# Designing a minibinder against a Mucilaginibacter DUF4359 domain-containing protein

Target sequence: MIRPRHINLYIIFMLMAAMLASCTYKQKFERKGWNEGDGLTFPRRNLMVEDLLATHKLVGLKFNNIVGMLHYPDRFSRDSLSFHYEIIRKMSGIDTLYTKNLVFTMTKDSVITAVKVTERDYKEEKENKK

Starting binder sequence: MSLRKALIIVELPDSDEVYKVPPEEDDEEEAEKAYRNFAKRLARELIEKGKPSKEDAKRLLEIIERLKAGEDVEEVLEELREVVERILRSR

Predicted starting complex, target first:
């Protein structure tokens, strides 16, 4: 049987574990926070992207609605039917090693049809392009 | 004027993505921030993938710092345009 002292230790341990999980706390989406940064990094995007996707219905909106929520996108695909917001970029010197992006797909009439988070490992691609 | 061509697309040879100059919009504050962010990110991409000369790489780094320091975006974009054209023409 668990003694009262052991129960208190479990409670304290669980509280400490919860506090450690809170140190990696995700944030509620807010427009201003999404664009905080120096234009090269956006440190709060990775903290907010899960809440953004969970609390907002993005499919069916128009491109201009997305810009009103998330500011102007960072990049577009070559066919201009998708656009990205960079969440994470890991670099070694001037070389990009890894990215995480929020990617929107739209129709030619600018209606959003898909939203997903993608990751890309550039290190493997550079080795293949010798 | 040159920025009014909102469909100006910058494509780099080894990139899957394109950089479009943000359109001028009614919200001047948002437009200027978008132009500053666009310019800084394009300059970074050019340094990484554009294969600039040492002189052009130095100019691109200076452009990034000037944009961070709040210099007039139109002046800095003119200089960035010159570097972009030189790099794309040489490739």
């Amino acid at each position: 049987m668990i003694r009262p002292r052991h129960i208190n230790l479990y409670i304290i341990f669980m509280l400490m574990a919860a506090m450690l999980a809170s140190c990696t706390y995700k944030q509620k989406f807010e427009r201003k926070g999404w664009n905080e940064g120096d234009g090269l990094t956006f440190p709060r995007r990775n903290l907010m992207v899960e809440d953004l996707l969970a609390t907002h219905k993005l499919v069916g909106l128009k491109f201009n609605n997305i810009v009103g929520m998330l500011h102007y996108p960072d990049r577009f695909s070559r066919d201009s039917l998708s656009f990205h917001y960079e969440i994470i970029r890991k670099m070694s010197g001037i070389d990009t090693l890894y990215t995480k992006n929020l990617v929107f797909t739209m129709t030619k009439d600018s209606v959003i049809t898909a939203v997903k988070v993608t990751e890309r490992d550039y290190k493997e691609e550079k080795e293949n392009k010798k | 004027m040159s920025l009014r061509k909102a469909l100006i697309i910058v494509e780099l040879p080894d990139s899957d993505e394109v950089y479009k100059v943000p359109p001028e919009e009614d919200d001047e504050e948002e437009a200027e921030k978008a132009y500053r962010n666009f310019a800084k990110r394009l300059a970074r991409e050019l340094i990484e993938k554009g294969k600039p000369s040492k002189e052009d790489a130095k100019r691109l780094l200076e452009i990034i710092e000037r944009l961070k320091a709040g210099e007039d975006v139109e002046e800095v974009l003119e200089e960035l345009r010159e570097v972009v054209e030189r790099i794309l023409r040489s490739r």

All structures here are modeled, and every binding effect is a prediction, not a measurement.

## Mutant 1: Lys33→Ser and Arg44→Tyr

In the binder's first helix, Lys33 grazes target Asn35, while Arg44 salt-bridges target Glu86, hydrogen-bonds to the target's Leu40 backbone and lies against its Leu40 and Arg89. Under these swaps, predicted binding is far worse, so the starting design remains the current lead. No reliable pose emerges. Losing the well-connected arginine is the likelier cause, though neither swap is isolated.

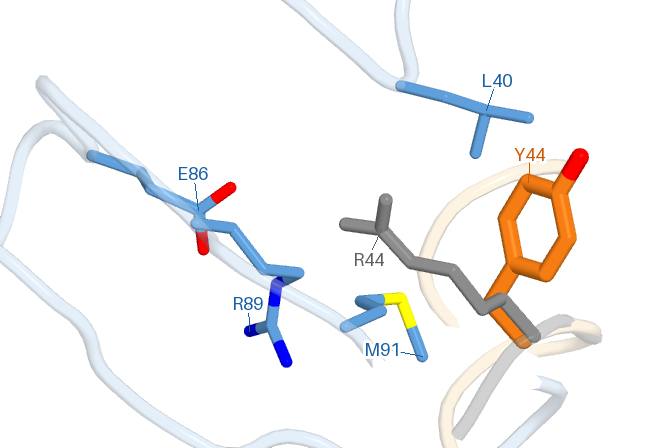
Arg44→Tyr laid onto the starting pose, with the old side chain gray, the new one orange, and target Leu40, Glu86 and Arg89 blue. Each close-up shows one of several predicted models, with close polar atoms joined by dashes; the description keeps to bonds found in a majority of the models.

## Mutant 2: Arg41→Met

On the same helix, Arg41 salt-bridges target Asp74 and Glu86 and hydrogen-bonds to the target's Gly39 backbone. The variant is expected to bind about as well as the current lead and is set aside. Methionine only brushes the target, but binder Glu45 gains a salt bridge to target Arg89, which may compensate.

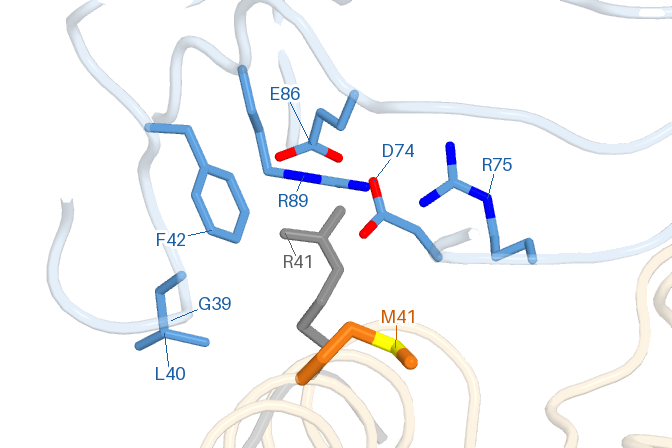
Arg41→Met beside target Gly39, Asp74, Glu86 and Arg89.

## Mutant 3: Glu11→Asp and Tyr19→His

Binder loop residue Glu11 pairs with target Arg78, and Tyr19, on the binder's second strand, rests against target Arg75. The prediction is essentially no change in affinity, and the lead stands. Both contacts persist, probably because the swaps preserve an acid and an aromatic ring.

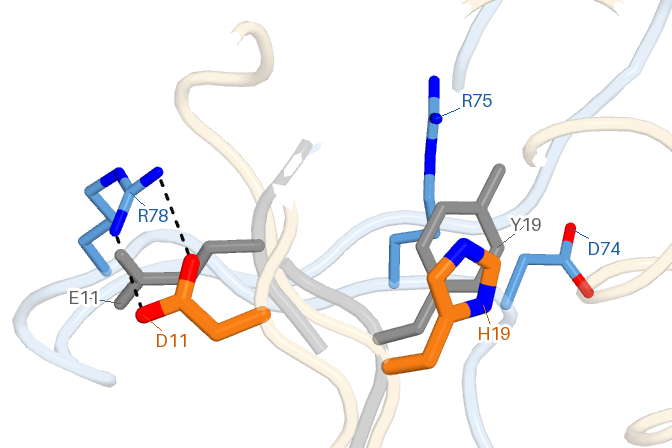
Tyr19→His and Glu11→Asp with target Asp74, Arg75 and Arg78.

## Mutant 4: Lys68→Leu

Lys68, in the binder's second helix, forms a salt bridge with target Asp38. With leucine, predicted binding is better, and this mutant becomes the current lead. Leu68 packs against Asp38, and binder Glu45 picks up a salt bridge to target Arg75. The original charge pair may have repaid little of the cost of desolvating and ordering a flexible lysine.

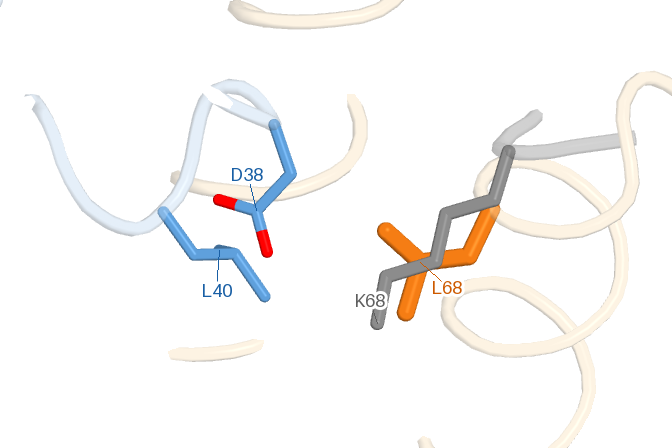
Lys68→Leu near target Asp38 and Leu40.

## Mutant 5: Pro23→Val

Pro23, in a binder loop, leans on target Tyr72. The valine variant is predicted to match the current lead and is not kept. Valine makes no lasting target contact, suggesting that the proline's packing contributes little.

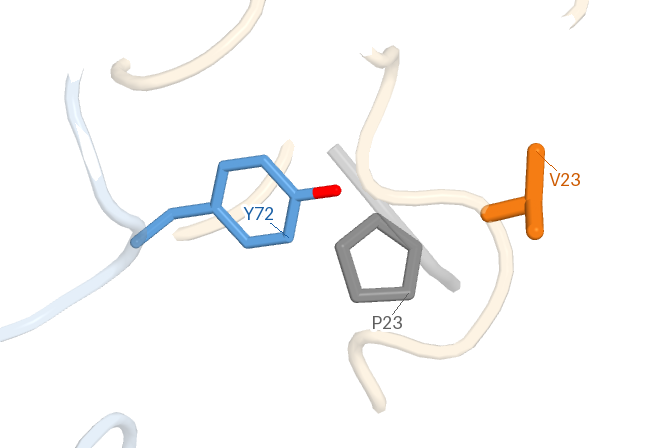
Pro23→Val beside target Tyr72.

## Mutant 6: Ser15→Thr

Binder loop residue Ser15 hydrogen-bonds through its backbone to target Arg78. Computed affinity stays about level, leaving the lead in place. Threonine keeps the bond, as is reasonable for a main-chain interaction.

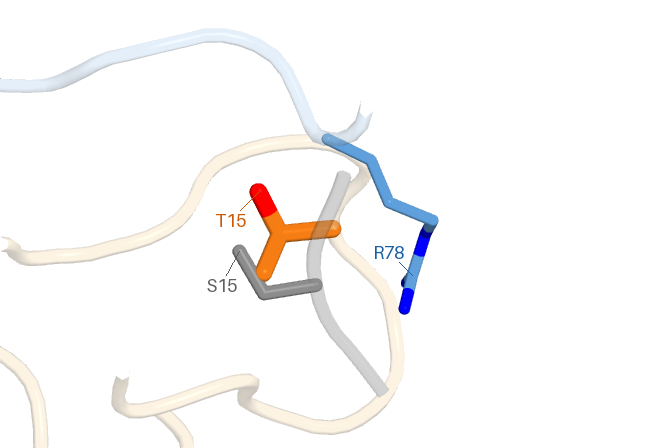
Ser15→Thr beside target Arg78.

## Mutant 7: Pro13→Gln

In the same loop, Pro13 lightly touches target Arg78. Under this swap, modeled binding is essentially unaffected, and proline stays. Glutamine finds no steady partner, but there was apparently little to lose.

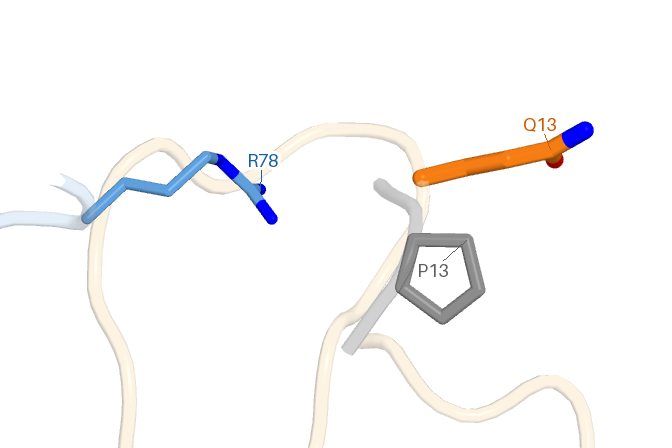
Pro13→Gln near target Arg78.

## Mutant 8: Lys33→Ile

In the current lead's first helix, Lys33 hydrogen-bonds to the backbone of target Asn35. The variant is expected to bind about equally well and is not adopted. Isoleucine merely skims Asn35, so the hydrogen bond appears dispensable.

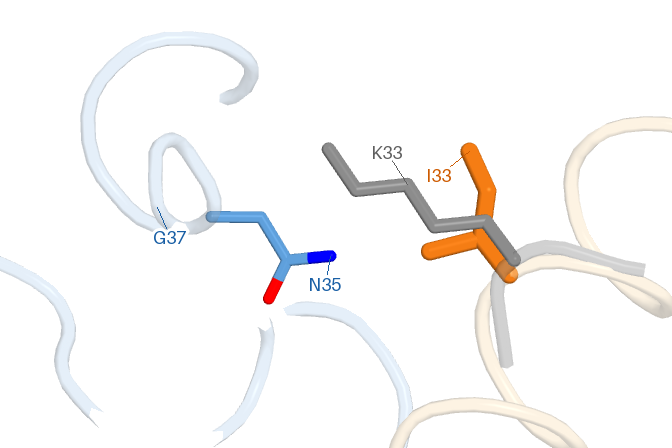
Lys33→Ile with target Asn35 and Gly37.

## Mutant 9: Leu68→Arg

Leu68, on the binder's second helix, sits against target Asp38. The swap brings a predicted loss in affinity, so leucine stays. Arginine restores the salt bridge to Asp38, while binder Glu45 loses its own to target Arg75. With both lysine and arginine trailing leucine, compact nonpolar packing seems to suit this site better than a long cation.

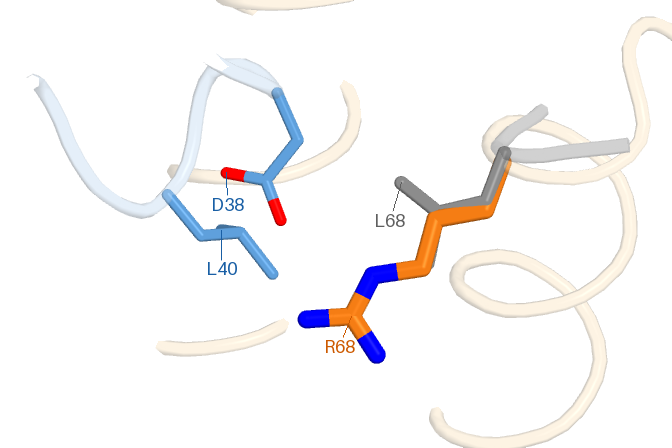
Leu68→Arg near target Asp38 and Leu40.

## Mutant 10: Lys40→His

From the binder's first helix, Lys40 hydrogen-bonds to the backbone of target Asp38 and lies along target Leu40. With histidine, predicted binding is worse, and the swap is dropped. The packing survives but the hydrogen bond goes, and binder Arg44 loses its bonds to target Leu40 and Glu86. Histidine probably lacks the reach and unsettles its neighbor.

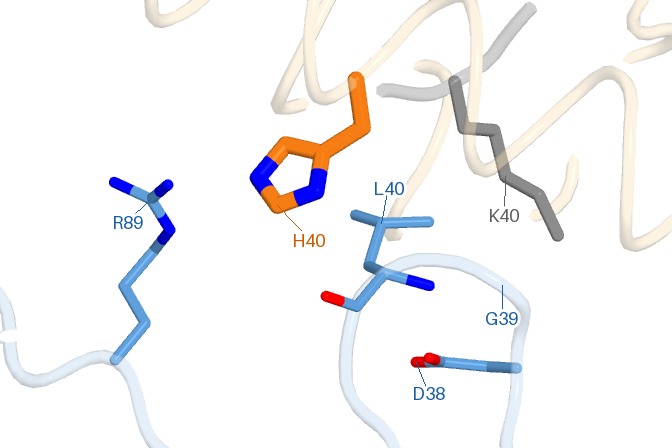
Lys40→His with target Asp38, Gly39 and Leu40.

## Mutant 11: Lys20→Trp

On the binder's second strand, Lys20 packs against target Phe76 and hydrogen-bonds to target Ser80. The variant is predicted to bind about as avidly as the current lead, which stands. Tryptophan settles against target Pro73 instead, perhaps offsetting the lost contacts.

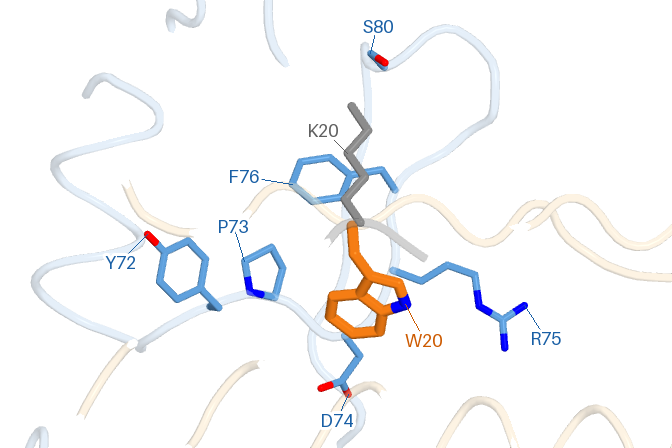
Lys20→Trp among target Pro73, Phe76 and Ser80.

## Mutant 12: Lys33→Gln

Binder Lys33 reaches from the first helix to the backbone of target Asn35. The computed result is no appreciable change in affinity, and lysine is retained. Glutamine holds no stable contact, again suggesting that this hydrogen bond matters little.

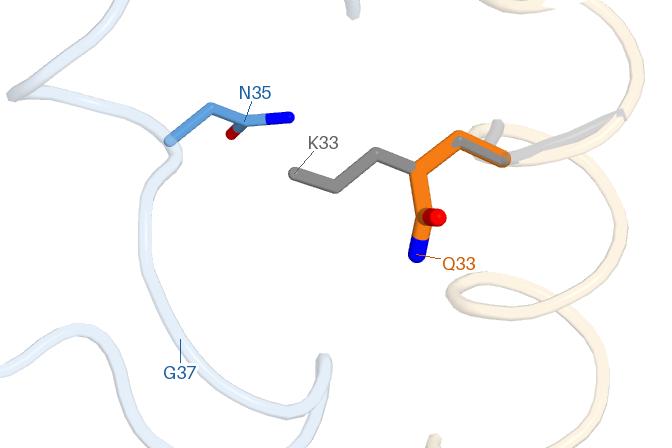
Lys33→Gln with target Asn35 and Gly37.

## Mutant 13: Tyr19→Lys and Arg41→Leu

Binder strand residue Tyr19 rests on target Arg75, while the binder's helical Arg41 engages target Gly39, Asp74 and Glu86. Under these swaps, predicted binding is far worse, and both are discarded. The complex cannot be modeled confidently. Since methionine is tolerated at 41, repulsion between the new lysine and target Arg75 is plausible, but leucine or the combination could be responsible.

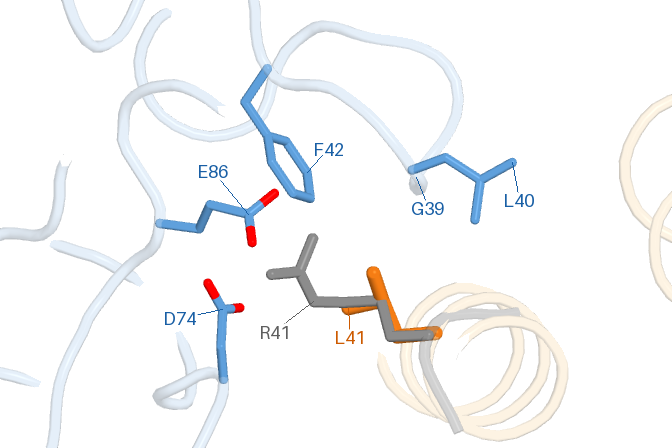
Arg41→Leu with target Gly39, Asp74 and Glu86.

## Mutant 14: Lys20→Arg and Pro22→Glu

Binder Lys20 contacts target Phe76 and Ser80, and Pro22, in the loop after its strand, lies against target Tyr72. This variant is expected to bind more avidly and becomes the current lead. Arg20 still packs against Phe76, while target Tyr72 gains a hydrogen bond to the Glu22 backbone and packs with binder Val21 instead of Pro23. Removing proline may let the loop fit better, though neither swap can be credited alone.

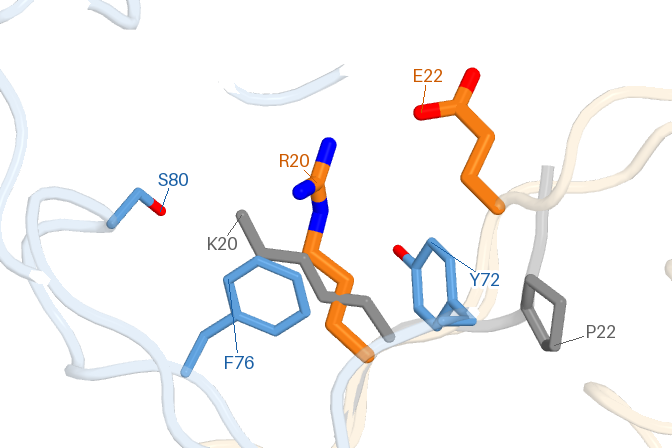
Lys20→Arg and Pro22→Glu with target Tyr72, Phe76 and Ser80.

## Mutant 15: Glu45→Ala

Glu45, in the binder's first helix, salt-bridges target Arg75. The prediction is a gain in affinity, and Ala45 joins the current lead. Alanine has no persistent target contact, so the contacts do not explain the gain. Its strong helix preference may help.

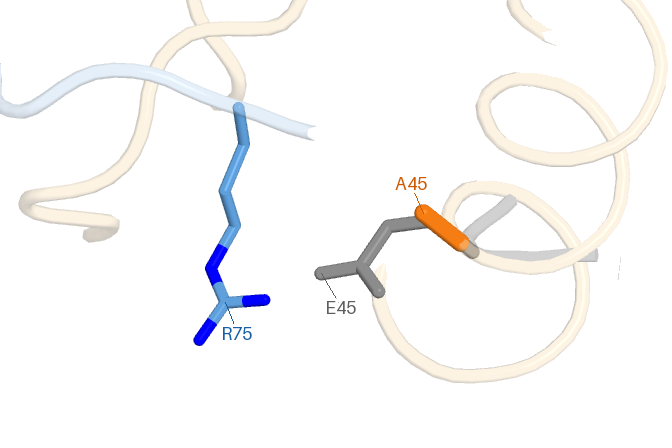
Glu45→Ala near target Arg75.

## Mutant 16: Arg20→Tyr

Binder strand residue Arg20 lies against target Phe76. With tyrosine, modeled binding is far worse, so arginine stays. Tyrosine still touches Phe76, although distant binder Glu48 loses contact with target Asp95. These changes hardly explain so large a loss, and bulk alone is doubtful because an earlier lead tolerates tryptophan.

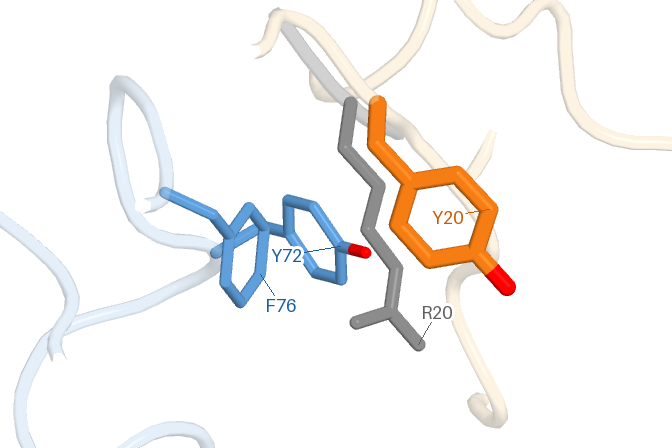
Arg20→Tyr beside target Tyr72 and Phe76.

## Mutant 17: Asn37→Asp and Arg41→Asp

In the binder's first helix, Asn37 rests on target Gly39, and Arg41 bridges target Asp74 and Glu86 while lying near target Arg75 and Arg89. The variant is predicted to bind about as well as the current lead and is not carried forward. Asp37 keeps the packing, and Asp41 pairs with target Arg75. This mixed-charge patch apparently offers a partner to either sign.

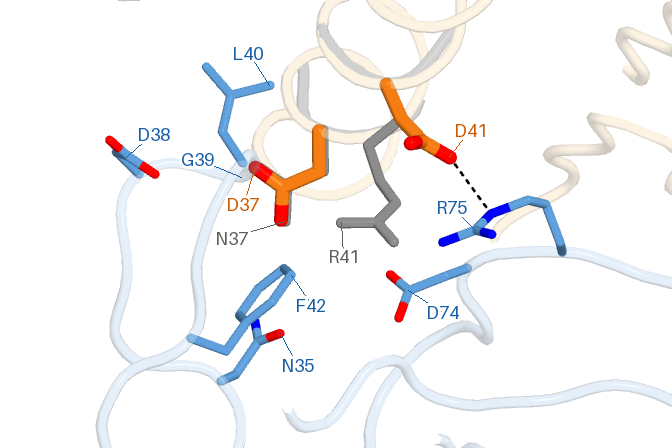
Arg41→Asp and Asn37→Asp with target Gly39, Asp74 and Arg75.

## Mutant 18: Glu30→Asp and Ile47→Arg

Toward opposite ends of the binder's first helix, Glu30 bonds with target Arg31 and His71, and Ile47 packs against target Ile94. Computed affinity falls, and neither swap is kept. Asp30 preserves its contacts, but Arg47 only grazes Ile94, and binder Glu48 loses its hydrogen bond to the target's Thr96 backbone. Poorer nonpolar packing at 47 is the likelier cause, though it is not tested alone.

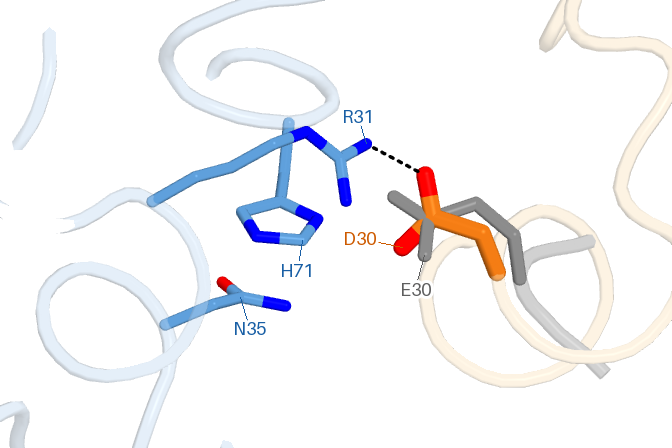
Glu30→Asp with target Arg31, Asn35 and His71.

## What this target wants from a binder

The best design carries Lys20→Arg, Pro22→Glu, Glu45→Ala and Lys68→Leu. It is predicted to bind far better than the start, with a confidently modeled interface.

Final sequence: MSLRKALIIVELPDSDEVYRVEPEEDDEEEAEKAYRNFAKRLARALIEKGKPSKEDAKRLLEIIERLLAGEDVEEVLEELREVVERILRSR

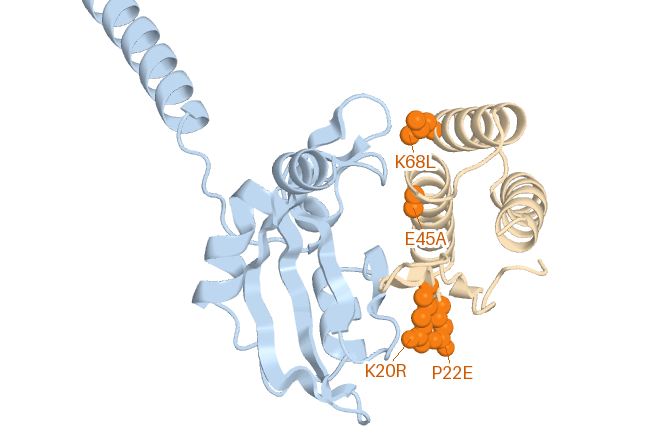
The final complex, with the target pale blue, the binder pale orange and the swapped side chains as orange spheres.

Two binder segments carry most of the modeled interface. The first is the second strand and its flanking loops, where Val18 pairs backbone to backbone with target Phe76 and its neighbors meet target Tyr72, Arg75 and Arg78. Here the predictions favor Arg20 together with Glu22, and accept either tyrosine or histidine at 19.

The other segment is the first helix. The predictions favor long, basic Lys40 and probably Arg44, which reach the target backbone at Asp38 and Leu40, along with a small alanine at 45 and probably a nonpolar residue at 47. Binder Glu30 and Glu48 add polar contacts at either end, though their importance is not isolated. On the second helix, leucine is favored at 68.

Binder positions 13, 15, 23 and 33 appear tolerant. The predictions argue against tyrosine at 20, histidine at 40 and a cation at 68, and against the pairs Ser33 with Tyr44, Lys19 with Leu41, and Asp30 with Arg47. A salt bridge alone is a poor reason to keep a residue, since predicted binding improves when those at 45 and 68 are removed.